The target is a DUF2750 domain-containing protein from Acinetobacter.

Target sequence: MFKVLKNIFRKKENNIEIKEAKIIRFEFDNERMIAEYDKIDTRKIYYRDIKSVFIIFYDDYLPIPLWNFVSNESYISISNDYAIDIQSLIEILSNQLEGFDEHSHQEIIKAMGATSGFFHIWMKN

Starting minibinder sequence: SRRRRERRRRIFEQAKGFVIKLLKSPDLDPEARKRLAEADDAELDLLVAEFLSLVIHDEGYVEEAREAQ

The predicted pose of the binder on its target:
């Protein structure tokens, strides 16, 4: 995971603008999520392959939570700009990720009421 | 800036335990697991910083971890 993610970003994206690629489209269903970007390749992650889910606030000027879904070969980071469907996404995660429970929901609530920090939502056993 | 450095330090401390646990997952890259098992505290900090730099797109995490060594 760590080596693969590093290779994907460092080798395919040679300038600073590519590192800040913006999501053009984010779609999800009951099996997987897909993120299409403006400057890098489309990423697809099946829920069965997700190893961790966490929320982080990385911008001092815009306290927008960044959702991160990490697998062995890829990751998807989305901002709340797609918040219209976030309730549906949480429901799917709770159904598809074994062990996504009350602690996970409580951490999401903490993150949604925060302006900074790191919130571990779920990790595969 | 000082504010960005302080923010990175806070995020790093909050995330460190979670990231180490994630990197120790048995489904992860065997080379990464070996590297993690052999790492001292400084190497662990660098591995965490590399992960955060990648995910957050902020090289400051790696730069600051290297400066601390």
């Amino acid at each position: 995971m760590f080596k693969v993610l590093k290779n994907i970003f460092r080798k395919k994206e040679n300038n600073i603008e590519i590192k800040e690629a913006k999501i053009i489209r984010f779609e999800f269903d009951n099996e997987r999520m897909i993120a299409e970007y403006d400057k890098i390749d489309t990423r697809k992650i099946y829920y069965r392959d997700i190893k961790s889910v966490f929320i982080i606030f990385y911008d001092d000027y815009l306290p927008i939570p960044l959702w991160n879904f990490v697998s062995n070969e890829s990751y998807i980071s989305i901002s709340n700009d797609y918040a219209i469907d976030i309730q549906s996404l949480i429901e799917i995660l709770s159904n598809q990720l074994e062990g996504f429970d009350e602690h996970s929901h409580q951490e999401i609530i903490k993150a949604m009421g925060a302006t900074s920090g790191f919130f571990h939502i779920w990790m595969k056993n | 800036s000082r504010r960005r450095r302080e923010r990175r330090r806070r995020i790093f401390e909050q995330a460190k335990g979670f990231v180490i646990k994630l990197l120790k997952s048995p489904d992860l890259d065997p080379e990464a697991r070996k590297r993690l098992a052999e790492a001292d505290d400084a190497e662990l900090d660098l591995l965490v910083a590399e992960f955060l730099s990648l995910v957050i797109h902020d090289e400051g995490y790696v730069e600051e971890a290297r400066e601390a060594q």

All structures and effects on binding described here are computed, and none has been tested by experiment.

For the binder mutant D27→R/E50→F, the predicted effect on binding is unfavorable. In the starting design, loop residue D27 forms a salt bridge with target K51 and a backbone hydrogen bond to target N72, while E50 in helix 3 rests against target F2. The mutant cannot be placed reliably on the target. Arginine may be repelled by the lysine, but the two mutations are not separated, and the starting design remains the current lead.

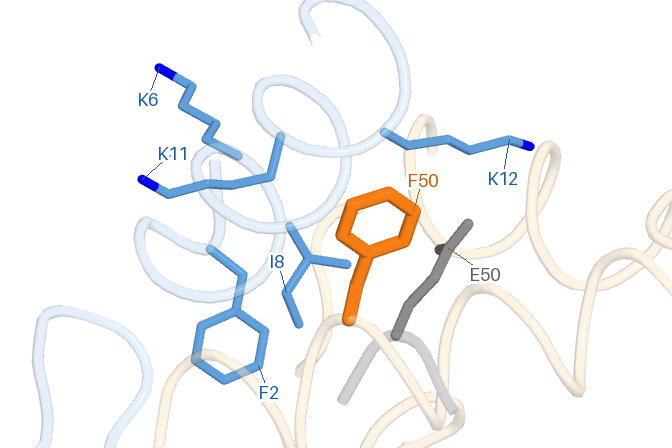
Binder E50→F near target F2, K6, I8, K11 and K12, with the old side chain in gray, the new one in orange and target residues in blue. Here and below, any dashes link polar atoms that lie close in one sampled model; the text counts only contacts that most of the models share.

Judging by its model, the G17→P/L47→F mutant may well bind about as tightly as the current lead. Position 17 in helix 1 makes no persistent target contact with either residue. In helix 3, F47 gives up the contact that leucine makes with target F2, and binder F18 and L54 also lose some packing. These losses do not explain the unchanged outcome. Neither mutation is kept.

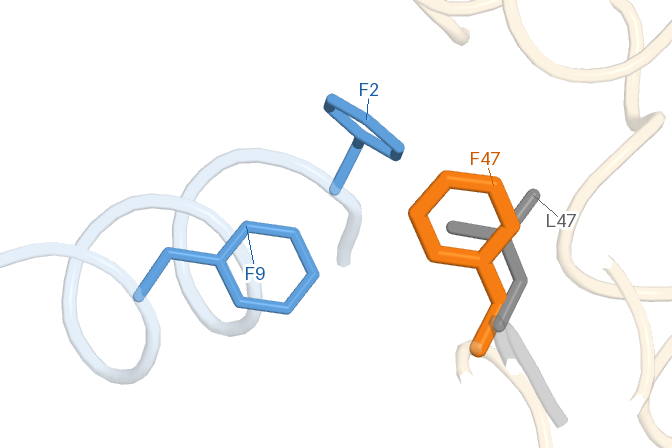
Binder L47→F, shown with target F2 and F9.

The D29→A mutant is assessed next, and its computed binding is on par with that of the current lead. This loop aspartate only grazes target K3, and alanine has no lasting contact, so there is probably little to lose. Binder L54 exchanges target L5 for target Y75. The mutation is not carried forward.

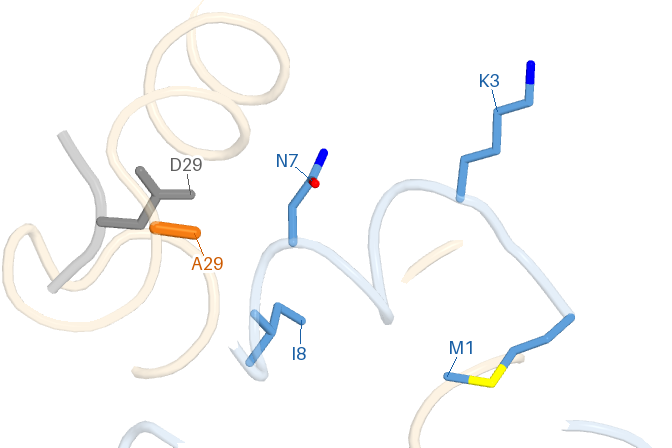
Binder D29→A, shown with target M1, K3, N7 and I8.

For L28→A/I56→T, the predicted effect on binding is favorable. Binder I56 in helix 3 lies against target I56 and Y58, whereas the smaller, more polar threonine retains only target I56. Loop position 28 stays peripheral, brushing target F2 instead of N72. The binder shifts, bringing its L23, L47 and L54 against target L5, F9 and Y75, respectively, while its E50 leaves target F2 and its L54 leaves target L5. The gain may come from this resettling of hydrophobic side chains, although neither mutation can be credited alone. The double mutant becomes the current lead.

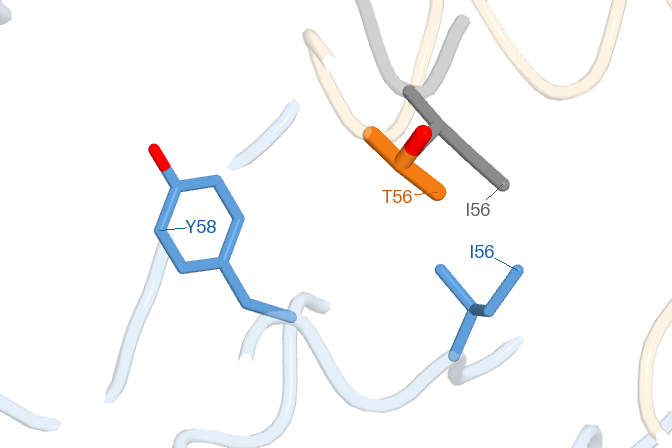
Binder I56→T, shown with target I56 and Y58.

Taken alone, L47→F is expected to give binding about as tight as that of the current lead. Leucine and phenylalanine both meet target F9 from helix 3, suggesting that either hydrophobic side chain serves. Elsewhere, the salt bridge of binder R7 moves from target D60 to target D59. L47 is retained.

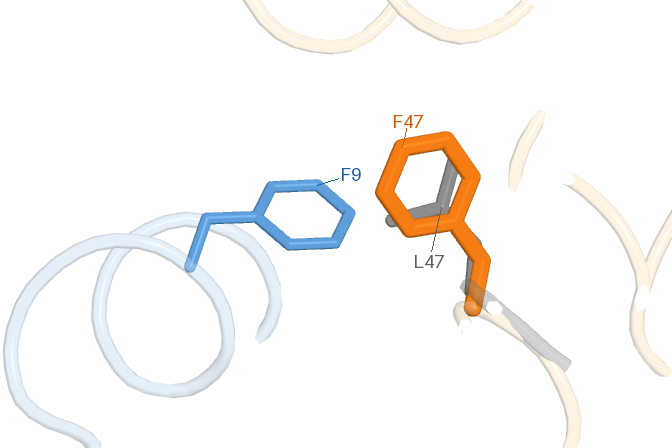
Binder L47→F beside target F9.

Next is the L22→F/H57→M mutant, whose modeled binding is weaker than that of the current lead. L22 in helix 1 sits against target M1, S52 and M123, and loop residue H57 against target K19. The mutant has no dependable bound arrangement from which to read new contacts. Phenylalanine may be too bulky for the leucine site, but a cost from methionine cannot be excluded. Both mutations are set aside.

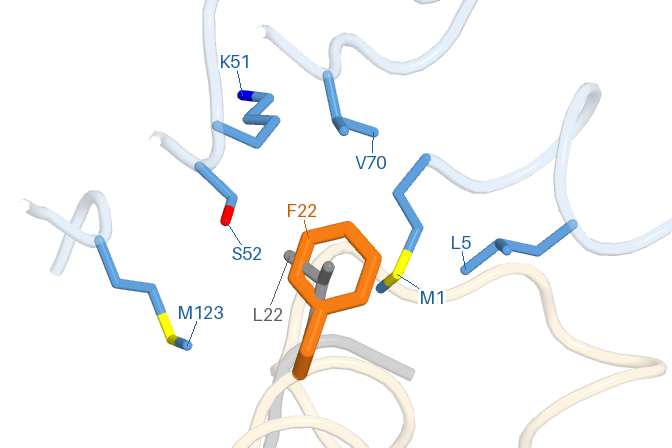
Binder L22→F among target M1, L5, K51, S52, V70 and M123.

For R3→N/Q14→T, both in helix 1, the predicted effect on binding is essentially null. Asparagine loses the marginal contact of R3 with target D60, and binder R7 also lets go of that aspartate. Q14 hydrogen-bonds to the backbone of target F118, whereas the shorter threonine packs against that residue. The packing may offset the lost polar contacts, or these may contribute little. The current lead is unchanged.

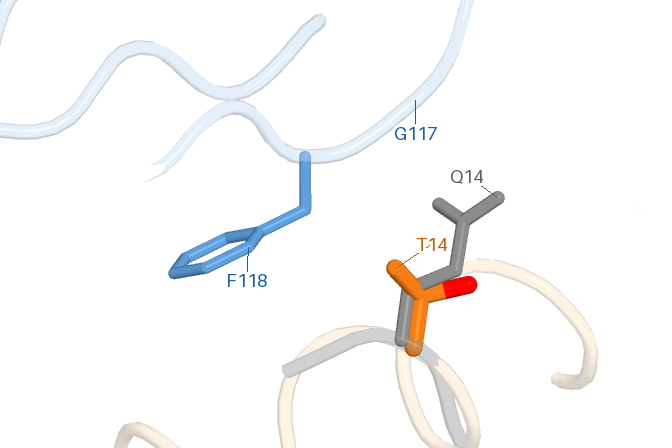
Binder Q14→T beside target G117 and F118.

As modeled, the L22→F/D27→L mutant may well bind less tightly than the current lead. It enlarges the side chain facing target M1, S52 and M123 and removes the carboxylate paired with target K51, and no reliable complex emerges. Both mutants containing F22 thus fare poorly, which is consistent with crowding, but each carries another mutation that could be responsible. L22 and D27 stay.

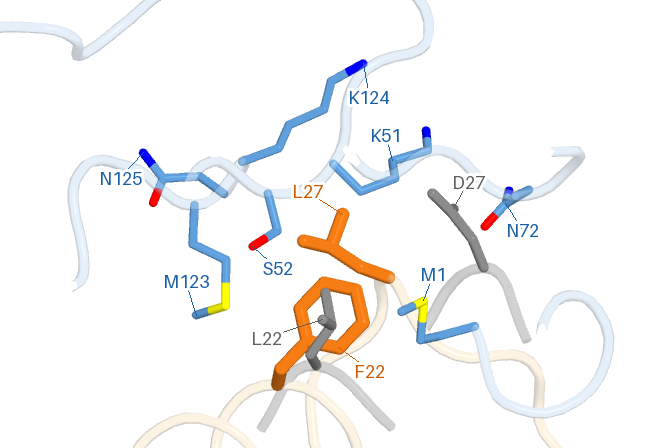
Binder L22→F/D27→L, shown with target residues including M1, K51, S52, N72 and M123.

The P26→L mutant is assessed next, and its predicted binding is far stronger than that of the current lead. Proline, in the loop after helix 1, has no persistent target contact, while leucine reaches target F2 and K51. Neighboring binder D27 gains packing and hydrogen bonds with target N72, although binder L22, L23 and D29 lose contacts near the target's N terminus. Leucine probably buries nonpolar surface against the aromatic ring and the lysine's aliphatic stem, and removing proline may also let the loop adjust. This mutant becomes the current lead.

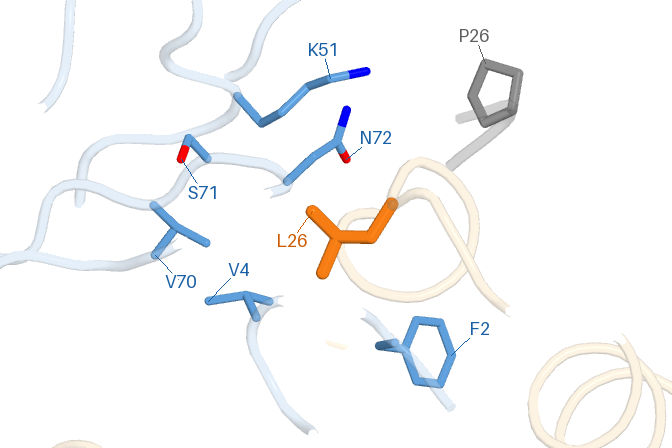
Binder P26→L near target F2, V4, K51, V70, S71 and N72, with the old binder superimposed on the new pose.

For A15→I, the computed effect on binding is strongly unfavorable. Alanine in helix 1 touches target F118, and isoleucine reaches both target F54 and F118. However, binder F18 loses target S52, binder V55 loses target F54, and binder D27 loses a hydrogen bond to target N72. A bulky, β-branched side chain may wedge the helix away from the target's strands, a cost that a salt bridge gained between binder E59 and target K19 apparently cannot repay. The mutation is dropped.

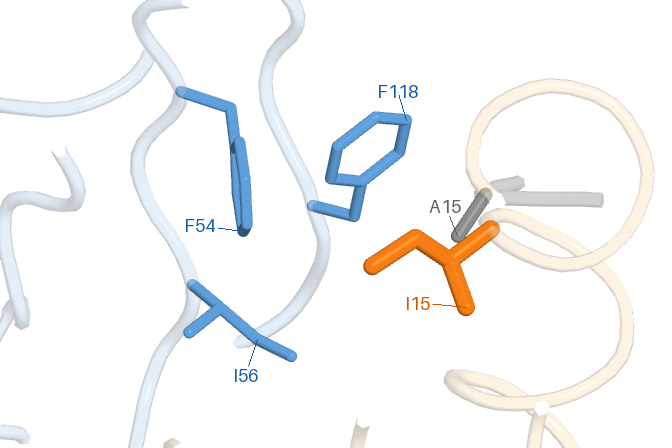
Binder A15→I, shown with target F54, I56 and F118.

The L26→P/D27→R mutant is expected to bind far less tightly than the current lead. Proline forfeits the packing of leucine on target F2 and K51. Arginine only skims target N72, whereas aspartate hydrogen-bonds to it and also pairs backbone to backbone with target K3. The binder shifts, placing its R35 and L47 on target V4. Undoing the favorable leucine substitution plausibly accounts for much of the loss, leaving the share of arginine uncertain. The current lead stands.

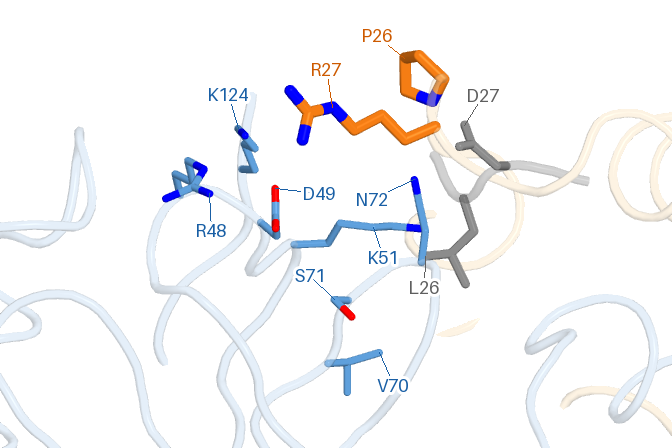
Binder L26→P/D27→R, shown with target residues including K51, V70, S71 and N72.

Next is the single mutant D27→S, whose modeled binding is weaker than that of the current lead. Serine maintains none of the contacts of aspartate with target K3 and N72, the binder moves, and its A32 parts from target M1. A small polar side chain seems insufficient to hold this loop in place, so D27 is kept.

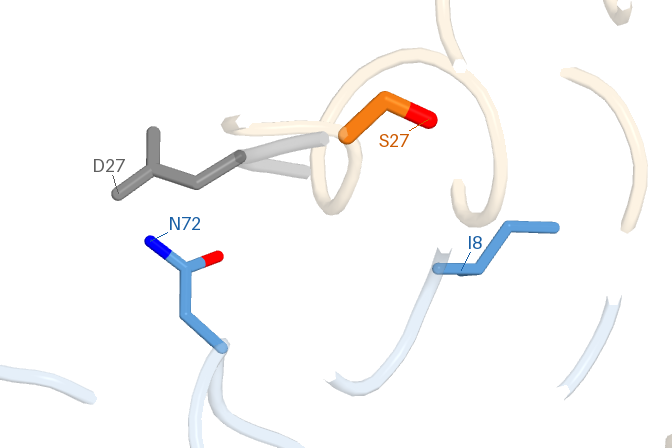
Binder D27→S, shown with target I8 and N72.

For R66→E, the predicted effect on binding is negligible. Arginine in helix 4 has no steady partner and glutamate barely reaches target M1, so the charge reversal is probably too peripheral to matter. Binder R10 and E59 gain contacts with target S116 and K19, respectively, while binder D27 loses a hydrogen bond to target N72 and binder V55 leaves target F54. The mutation is not adopted.

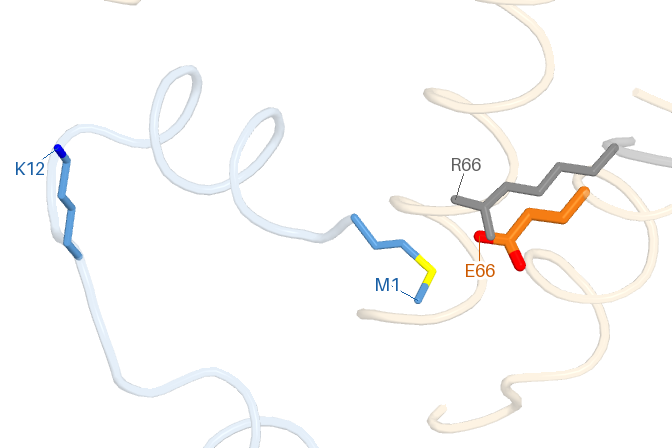
Binder R66→E, shown with target M1 and K12.

Taken alone, D27→Y is predicted to give weaker binding than that of the current lead. Tyrosine lies against target V4, N7 and I8 and hydrogen-bonds to the backbone of target V4, but the interactions of aspartate with target K3 and N72 disappear. As with serine, binder A32 also loses target M1. The new packing apparently cannot replace the anchoring that aspartate supports, and D27 again stays.

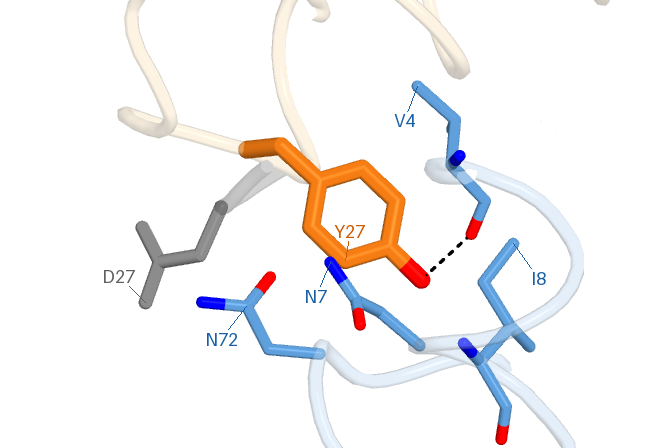
Binder D27→Y among target V4, N7, I8 and N72.

The A15→G/A32→V mutant is assessed next, and its computed binding is stronger than that of the current lead. In helix 2, valine meets target N7 and I8, whereas alanine touches target M1. Glycine in helix 1 scarcely contacts target F118, but binder I11 and V19 now settle against that residue. A closer approach of helix 1 would fit the penalty seen with isoleucine at position 15, and valine may add useful nonpolar contact, but neither contribution is isolated. Both mutations enter the current lead.

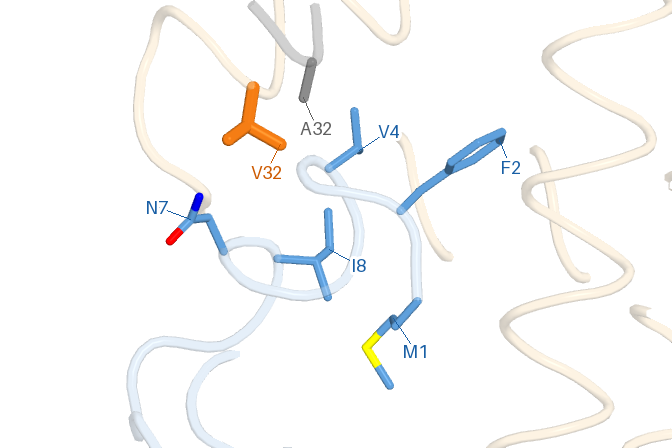
Binder A32→V, shown with target M1, F2, V4, N7 and I8.

For V19→I/H57→G, the predicted effect on binding is essentially null. Isoleucine in helix 1 preserves the contact of valine with target F118. Glycine loses both the packing of histidine on target K19 and its hydrogen bond to that residue's backbone, while binder L47 gains target L5. The histidine contacts appear either dispensable or compensated. Neither mutation is kept.

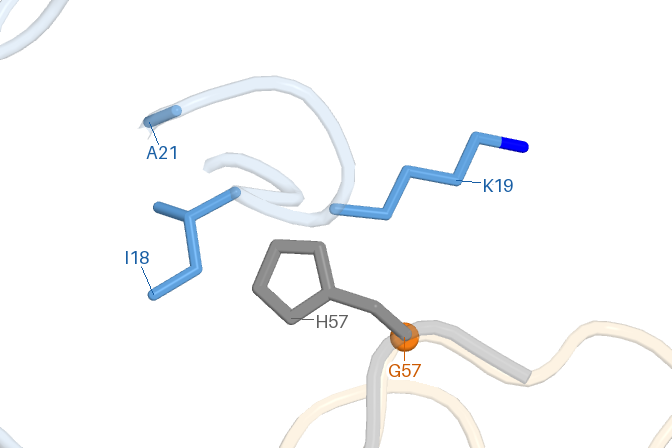
Binder H57→G, shown with target I18, K19 and A21.

As modeled, the L46→E/H57→G mutant may well bind about as tightly as the current lead. L46 in helix 3 has no lasting target contact, whereas glutamate forms a salt bridge with target K12. Glycine again releases target K19. The binder shifts, with its L23 and L26 gaining target L5 and its S25, L26 and D27 losing contacts with target K51, F9 and R10, respectively. Gains and losses may cancel, and the current lead is retained.

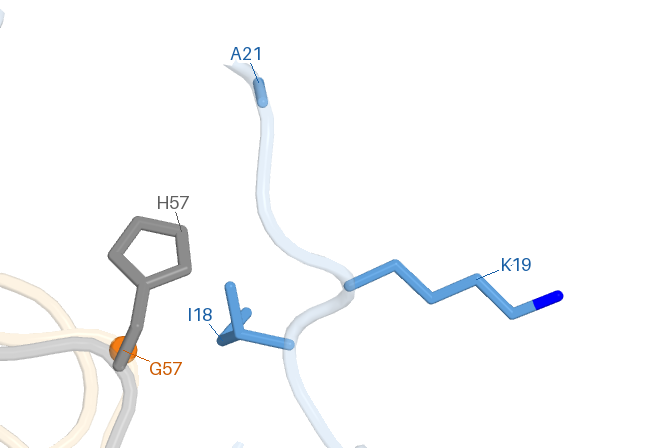
Binder H57→G in the L46→E/H57→G mutant, shown with target I18, K19 and A21.

The best design overall carries A15→G/P26→L/L28→A/A32→V/I56→T. Its interface is modeled with confidence, and its predicted binding is far stronger than that of the starting design.

Final sequence: SRRRRERRRRIFEQGKGFVIKLLKSLDADPEVRKRLAEADDAELDLLVAEFLSLVTHDEGYVEEAREAQ

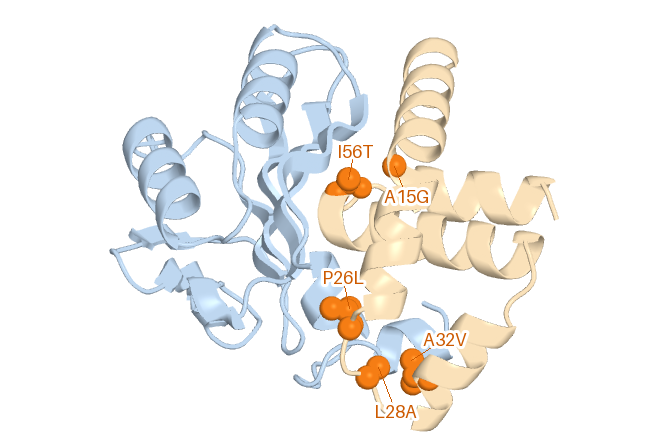
The whole final complex, with the target in pale blue, the binder in pale orange and side chains that differ from the start as orange spheres.

The predictions favor a binder that lays a close-fitting hydrophobic face on the target's strands. Binder I11, F18, V19 and L22 cover the surface around target S52, F54, F118 and M123, supported from helix 3 by F51, L52, L54 and V55, although most of these are not varied here. Binder position 15 favors a small residue, alanine or glycine. In the following loop, the clearest preferences are for leucine at 26, which in the final model meets target I8, F9 and K51, and aspartate at 27, which engages target N72 and forms a salt bridge with target R10. Binder V32, facing target N7 and I8, is favored together with G15, and binder T56, facing target I56 and L66, together with A28.

The predictions argue against isoleucine at binder position 15, proline at 26 and replacement of D27, even by a residue that finds new contacts. Phenylalanine at 22 is also suspect, although it appears only in double mutants. The substitutions tried at binder positions 29, 47 and 66 change little, as do both mutants with glycine at 57. Above all, the models favor an uncrowded helix 1 against target F118, followed by a loop that pairs a hydrophobic L26 with an acidic D27.